Researcher: The target is a bacterial lysozyme: MKPPMTYSKAGEQLTERFEGCRLQAYADTGGVWTIGYGHTHGVMEGMACTREQALAWLEQDTREAAAAVNRLVTVPLEQAEFDALVDFVFNLGVGAFARSTLLRDLNAGNLAAAAAQFPLWDHDAGRVLAGLLHRRLAEQMEFEGRTA

The starting minibinder is: MTAKEILEELKKVAPEAFEKAKKIFEKYGLDFDEKEIEKILEQAEKGILAFFDKAMDYTNEIKEKISSPEDIDALDDALDDIFYKAYKIIKAQ

In silico complex, binder last:
């Protein structure tokens, strides 16, 4: 059993970059109340937060995504690979990751095939989104150990 | 292709998205300046992520000036279509 990895500061900055921060609660396209950096647990209409609270929730929420990556990935990862996967899971959710071809290729030891999967996850509700593609390309470059 | 050539191709392949964005800009007293799109396209010389970073900044800047959630969604849709098609053209280079 490999030792669990921890989401790095660089990884948290990647998530911050793409989530943005909202200090007033809003309903996403699915009707889910959201605040801070994509935080949804216990969020209600009219809720507000400080940036400090938003960061505390982000740290907690990314810790949960990191736990999922540690649980589901059975091969050794470099820190950059781990961080890219945590952002992927944070954004897409554990269920989608668990069923993904990306995870299957990764656990089969095929890192190149896994990396190639990131840009394919550019859809929401059947619609291609440039913002999702942007995030997937950033995750892919992080996973591959490259800078943009 | 130069950024200007890509912009002209974009106008051919996404005419509805350009028109939709233009109408939203006009509704809020904003000028839909194609030179700004050209500047965003120029970022691709530095890499595809530089292009997307600039496109994201531009989109977010405009959205801050729009009060209606419906118009924000419509603007997102139009700019997403434009920038996704731009990516396809850039990648085909």
């Amino acid at each position: 059993m490999k030792p669990p990895m921890t989401y790095s500061k660089a990884g948290e900055q990647l998530t911050e970059r793409f989530e943005g921060c909202r200090l007033q609660a809003y309903a996403d396209t699915g009707g889910v109340w959201t605040i801070g950096y994509g935080h949804t647990h216990g969020v209600m209409e009219g809720m507000a937060c400080t940036r400090e609270q938003a960061l505390a929730w982000l740290e907690q929420d990314t810790r949960e995504a990191a736990a999922a990556v540690n649980r589901l990935v059975t091969v050794p990862l470099e820190q950059a690979e781990f961080d890219a996967l945590v952002d992927f899971v944070f954004n897409l959710g554990v269920g989608a990751f668990a069923r993904s071809t990306l995870l299957r290729d990764l656990n089969a030891g095929n890192l190149a095939a896994a990396a190639a999967q990131f840009p394919l996850w550019d859809h929401d509700a059947g619609r291609v989104l440039a913002g999702l593609l942007h995030r997937r390309l950033a995750e892919q470059m992080e996973f591959e150990g490259r800078t943009a | 292709m130069t950024a200007k050539e890509i912009l002209e191709e974009l106008k051919k392949v996404a005419p509805e998205a350009f028109e939709k964005a233009k109408k939203i800009f006009e509704k809020y007293g904003l000028d839909f300046d194609e030179k700004e799109i050209e500047k965003i396209l120029e970022q691709a010389e530095k890499g595809i992520l530089a292009f997307f970073d600039k496109a994201m900044d531009y989109t977010n800047e405009i959205k801050e000036k729009i009060s209606s959630p419906e118009d924000i969604d419509a603007l997102d849709d139009a700019l997403d279509d434009i920038f996704y098609k731009a990516y396809k053209i850039i990648k085909a280079q």

Modeller: All structures and effects on binding here are computed predictions, not measurements.

Researcher: The first candidate is L49I. The binder's Leu49, in helix 4, rests against the target's Leu137, Ala138, Met141 and Ala148. What happens?

Modeller: Predicted affinity increases, making this the working design. Ile49 keeps only target Leu137 and Met141, but binder Met56, Asp80 and Tyr84 gain contacts with target Arg17, Gly131 and Ala130, respectively. The different branching may let the binder settle differently.

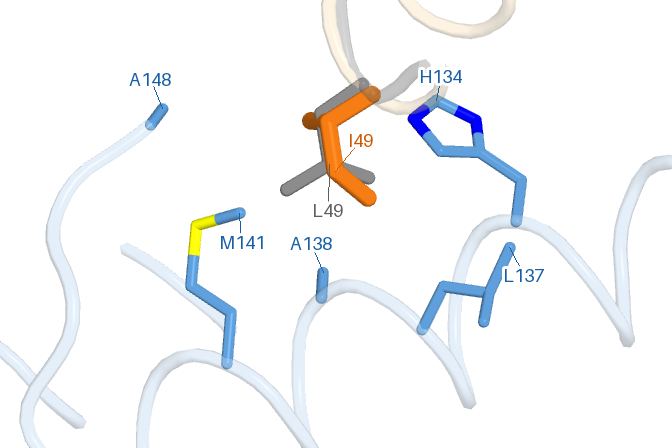
L49I near target Leu137 and Met141, with the old side chain gray, the new one orange and target residues blue. Each close-up shows one of several predicted models, with close polar atoms joined by dashes; a bond that most other predictions lack is treated as absent in the text.

Researcher: What about F52E? Binder Phe52, also in helix 4, lies against target Leu133, His134 and Leu137.

Modeller: Predicted affinity decreases sharply, and no reliable bound arrangement emerges. Burying a carboxylate on this largely nonpolar patch is probably costly.

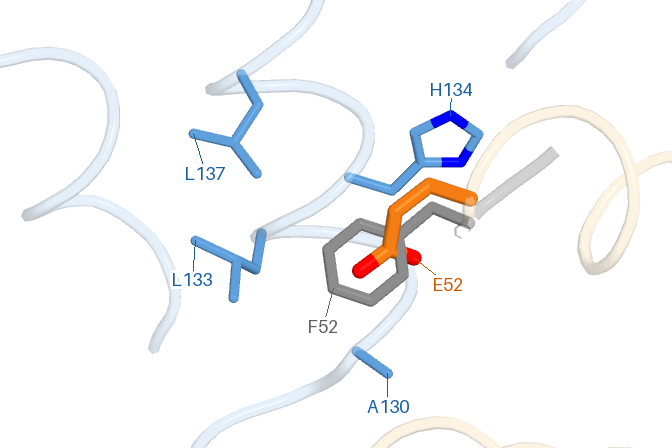
F52E beside target Leu133, His134 and Leu137.

Researcher: In helix 5, binder Asp80 touches target Leu129 and Ala130 and hydrogen-bonds to the backbone of Ala130 and Gly131. What does D80N do?

Modeller: Predicted affinity is about unchanged, so Asp80 stays. Asparagine bonds to the target backbone at Val128 and Ala130 and still touches Leu129. Compact hydrogen bonding seems to matter more here than charge.

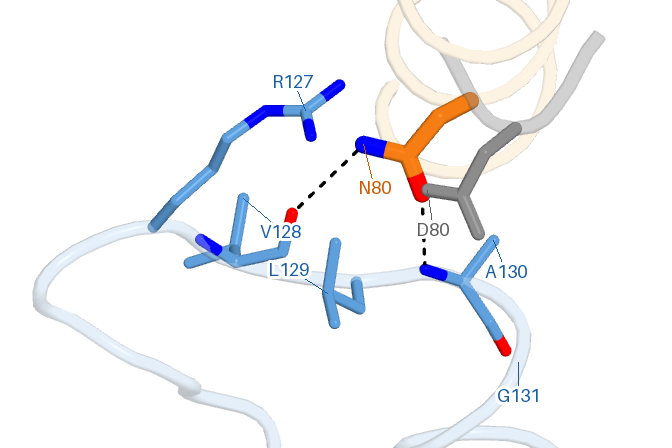
D80N with target Val128, Leu129, Ala130 and Gly131.

Researcher: And Y84S? Binder Tyr84, a helical turn along, covers target Val128, Ala130 and Leu133.

Modeller: The swap is predicted to impair binding greatly, leaving the binder's placement uncertain. Serine is probably too small to cover that nonpolar surface.

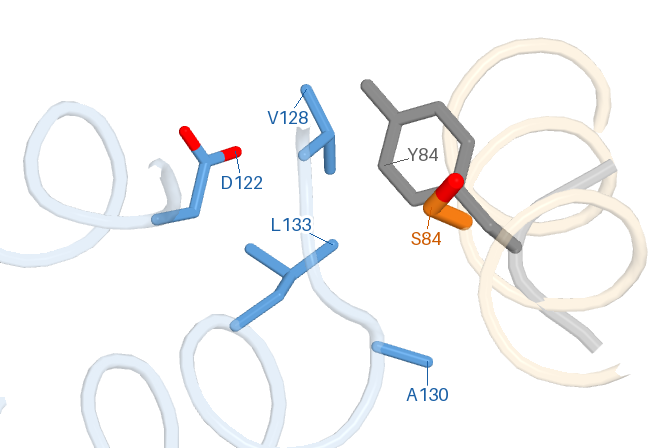
Y84S near target Val128, Ala130 and Leu133.

Researcher: F52H changes the ring that meets target Leu133, His134 and Leu137. How does it fare?

Modeller: There is a large decrease in predicted affinity, with no dependable complex. A ring alone seems insufficient, as histidine is smaller and more polar than phenylalanine.

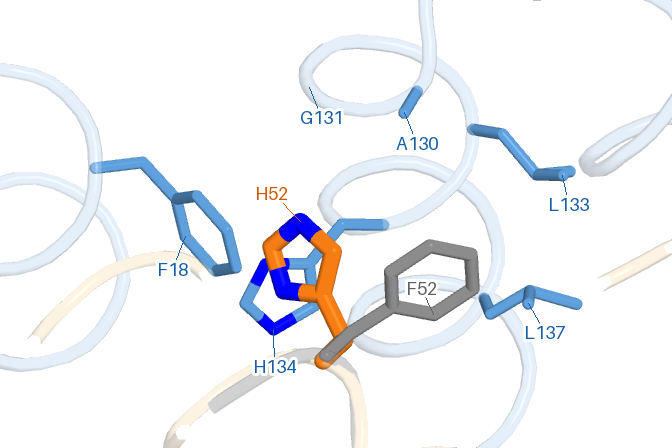
F52H laid onto the earlier design's pose, by target Leu133, His134 and Leu137.

Researcher: What if Y84K replaces the ring against target Val128, Ala130 and Leu133?

Modeller: Predicted affinity decreases steeply, and the binder has no convincing position. Lysine has length, but its flexible, charged chain probably cannot replace a broad aromatic face.

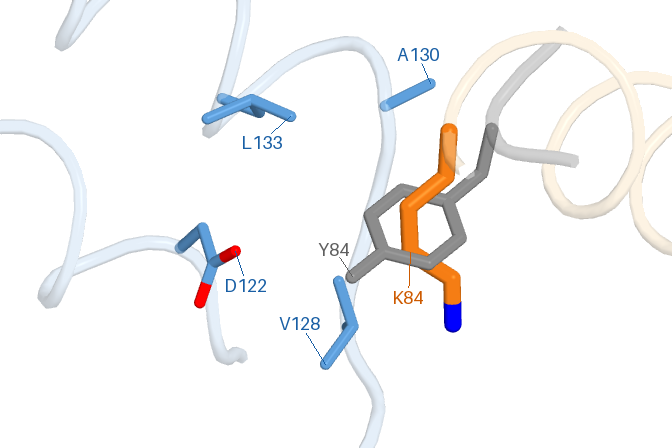
Y84K beside target Asp122, Val128 and Leu133.

Researcher: Binder Met56, in helix 4, contacts target Arg17, Phe18 and His134. What comes of M56E?

Modeller: It is predicted to impair binding. Glu56 forms a salt bridge with target Arg17 but gives up Phe18 and His134, and binder Asp80 loses its bond to target Gly131. The charge pair apparently cannot repay the lost packing.

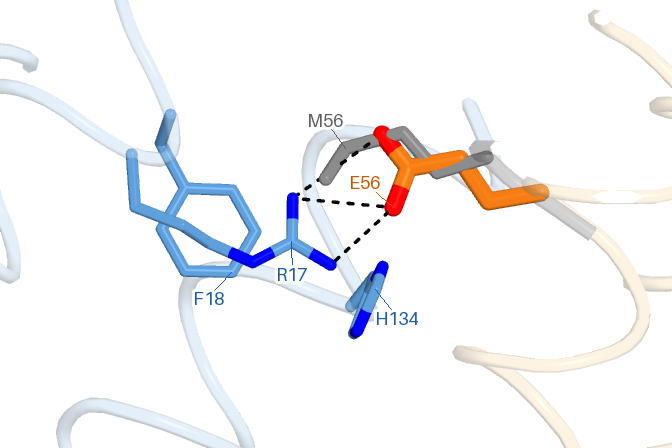
M56E with target Arg17, Phe18 and His134.

Researcher: This candidate combines A3R, F52L and D77E. Binder Ala3, in helix 1, has no lasting target contact, Phe52 meets target Leu133, His134 and Leu137, and binder Asp77, in helix 5, pairs with target Arg127. What is the result?

Modeller: Predicted affinity decreases. Leu52 retains only target His134, Glu77 just grazes target Arg127, and Arg3 makes no stable contact. Either interface loss could be responsible, but the swaps cannot be separated.

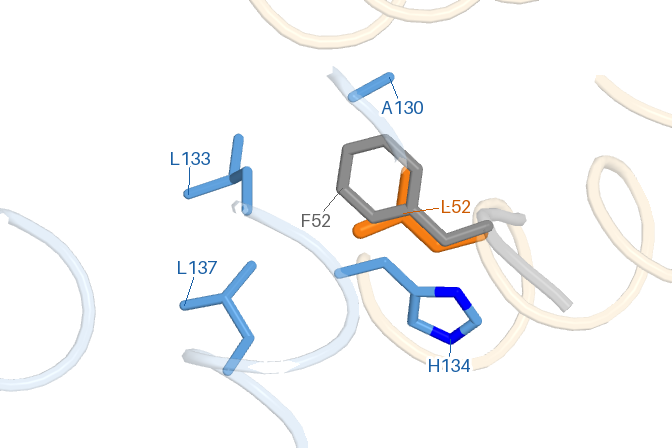
F52L near target Leu133, His134 and Leu137.

Researcher: How about D53K, D80F and Y87W together? Binder Asp53, in helix 4, forms a salt bridge with target Arg17 and a hydrogen bond with His134. Binder Asp80 holds the target backbone, and Tyr87, in helix 5, touches target Leu133.

Modeller: Together they are predicted to impair binding severely, and no trustworthy pose results. A positive charge facing target Arg17 and lost backbone bonds are plausible causes, though neither is isolated.

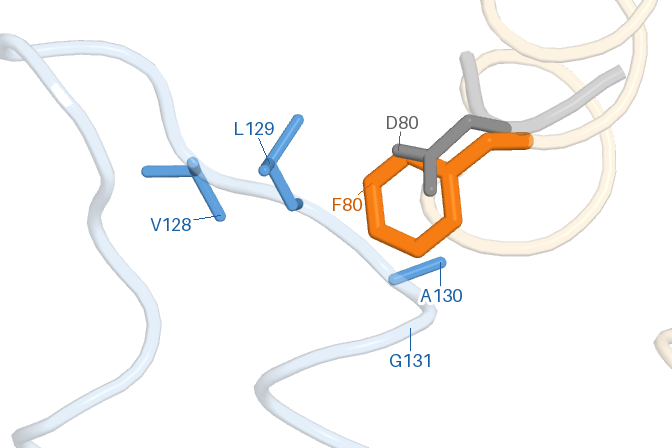
D80F laid onto the earlier design's pose, by target Leu129, Ala130 and Gly131.

Researcher: What does D80H do alone, where aspartate bonds to the backbone of target Ala130 and Gly131?

Modeller: Predicted affinity decreases greatly, with the docking left unresolved. Histidine can hydrogen-bond, but its ring probably fits poorly where aspartate and asparagine sit.

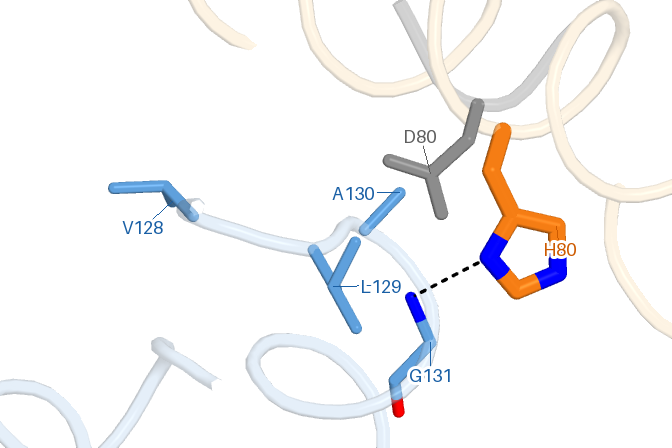
D80H beside target Leu129, Ala130 and Gly131.

Researcher: And M56F, where methionine meets target Arg17, Phe18 and His134?

Modeller: This is predicted to improve binding, and it joins L49I in the working design. Phe56 touches the same residues, although binder Tyr84 slips off target Leu133. A rigid, flat ring may fit better against those aromatic and arginine side chains.

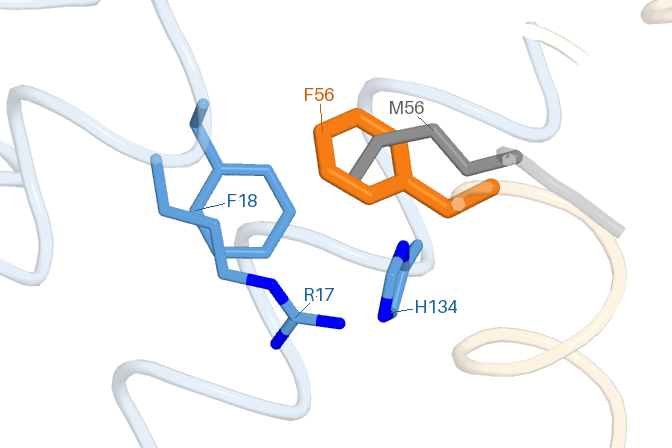
M56F with target Arg17, Phe18 and His134.

Researcher: Next come I49L, K88E and I90L. Binder Ile49 touches target Leu137 and Met141, while binder Lys88 and Ile90, in helix 5, have no persistent target contact. What happens?

Modeller: Predicted affinity increases, and all three swaps enter the working design. Leu49 adds target Ala138, while binder Tyr84 gains a hydrogen bond to target Asp122 and packing against Leu129 and Leu133. Binder Glu88 and Leu90 still make no lasting contact. Since isoleucine was favored earlier, the surrounding sequence may matter, and no single swap can take credit.

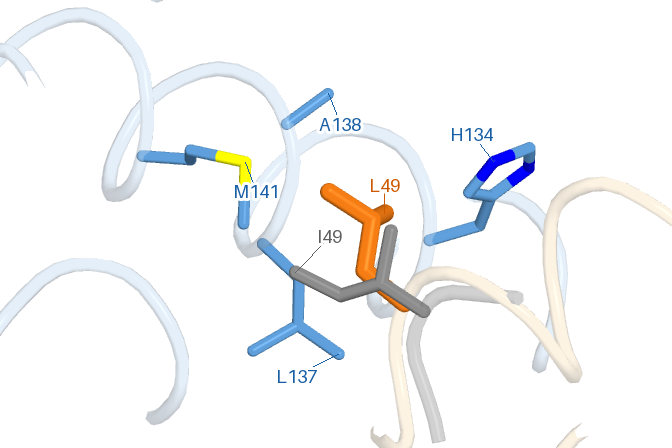
I49L near target Leu137, Ala138 and Met141.

Researcher: What about D80W? The aspartate still touches target Leu129 and bonds to the backbone of Ala130 and Gly131.

Modeller: A large decrease in predicted affinity follows. Trp80 touches only target Ala130, without backbone bonds. Binder Asp77 also loses its salt bridge to target Arg127, and binder Tyr84 its bond to target Asp122, suggesting that the bulk displaces neighbors.

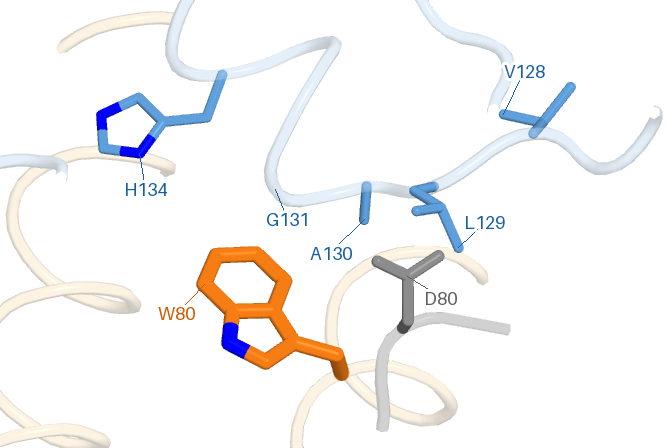
D80W beside target Leu129, Ala130 and Gly131.

Researcher: F56M puts methionine where the ring meets target Arg17, Phe18 and His134. How does that compare?

Modeller: It is predicted to impair binding, so Phe56 stays. Methionine keeps target Phe18 and His134 but loses Arg17, supporting the idea that the ring fills this site better.

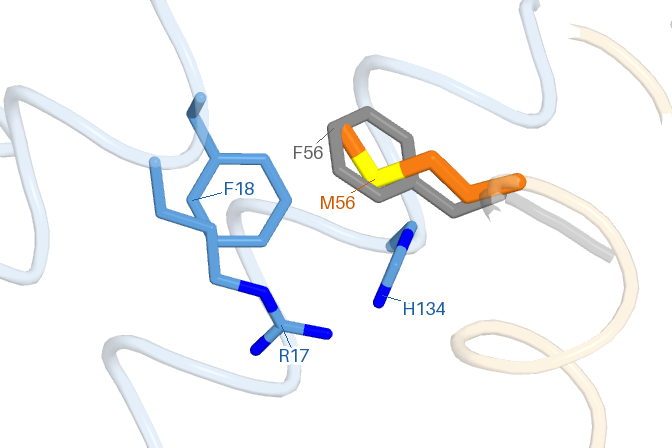
F56M with target Arg17, Phe18 and His134.

Researcher: Consider L49F, D53H and F56I. Leu49 sits against target Leu137, Ala138 and Met141, Asp53 bonds to target Arg17 and His134, and Phe56 contacts both of those and target Phe18. What is the effect?

Modeller: Predicted affinity decreases drastically, and no credible complex is modelled. Crowding, a lost salt bridge or the missing ring could each contribute.

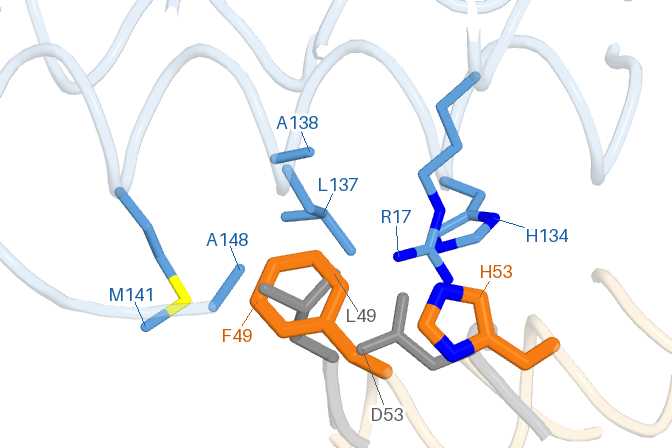
L49F and D53H near target Arg17, His134, Leu137 and Met141.

Researcher: And F52Y? Binder Phe52 now lies against target Ala130, Leu133, His134 and Leu137.

Modeller: The swap is predicted to impair binding heavily, leaving no well-defined placement. Tyrosine adds only a hydroxyl, so the site may lack room or a bonding partner for it.

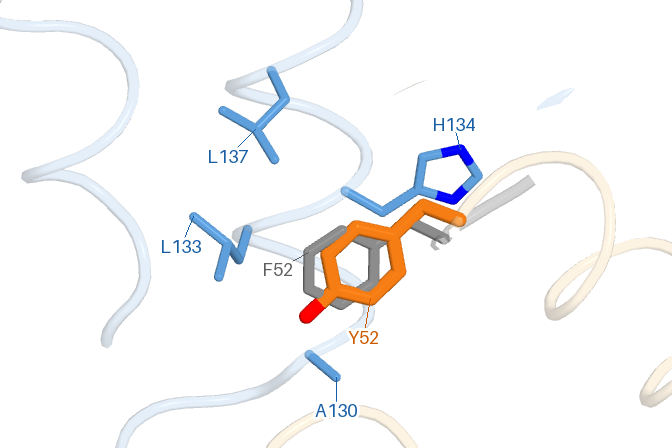
F52Y beside target Ala130, Leu133, His134 and Leu137.

Researcher: Which design is best overall?

Modeller: The working design carrying M56F, K88E and I90L, with position 49 back at leucine. Its predicted affinity is far above the starting design's, and its interface is modelled with confidence: MTAKEILEELKKVAPEAFEKAKKIFEKYGLDFDEKEIEKILEQAEKGILAFFDKAFDYTNEIKEKISSPEDIDALDDALDDIFYKAYEILKAQ

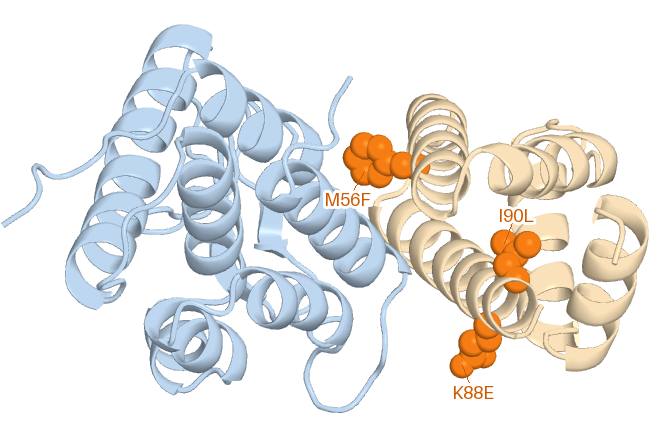
The final complex, with the target pale blue, the binder pale orange and side chains that differ from the start as orange spheres.

Researcher: What does this target want from a binder?

Modeller: On binder helix 4, the predictions favor phenylalanine at 52 against target Leu133, His134 and Leu137, phenylalanine at 56 against target Arg17, Phe18 and His134, and leucine or isoleucine at 49. On helix 5, they favor a compact hydrogen bonder, aspartate or asparagine, at 80 for the target backbone, and tyrosine at 84 over target Val128 and Leu133.

Binder Asp53 and Asp77 pair with target Arg17 and Arg127, and binder Tyr87 covers target Leu133, though these positions change only in combinations, so their needs are less certain. The predictions argue against polar or charged groups at 52, rings at 80, serine or lysine at 84, and trading packing for a salt bridge at 56.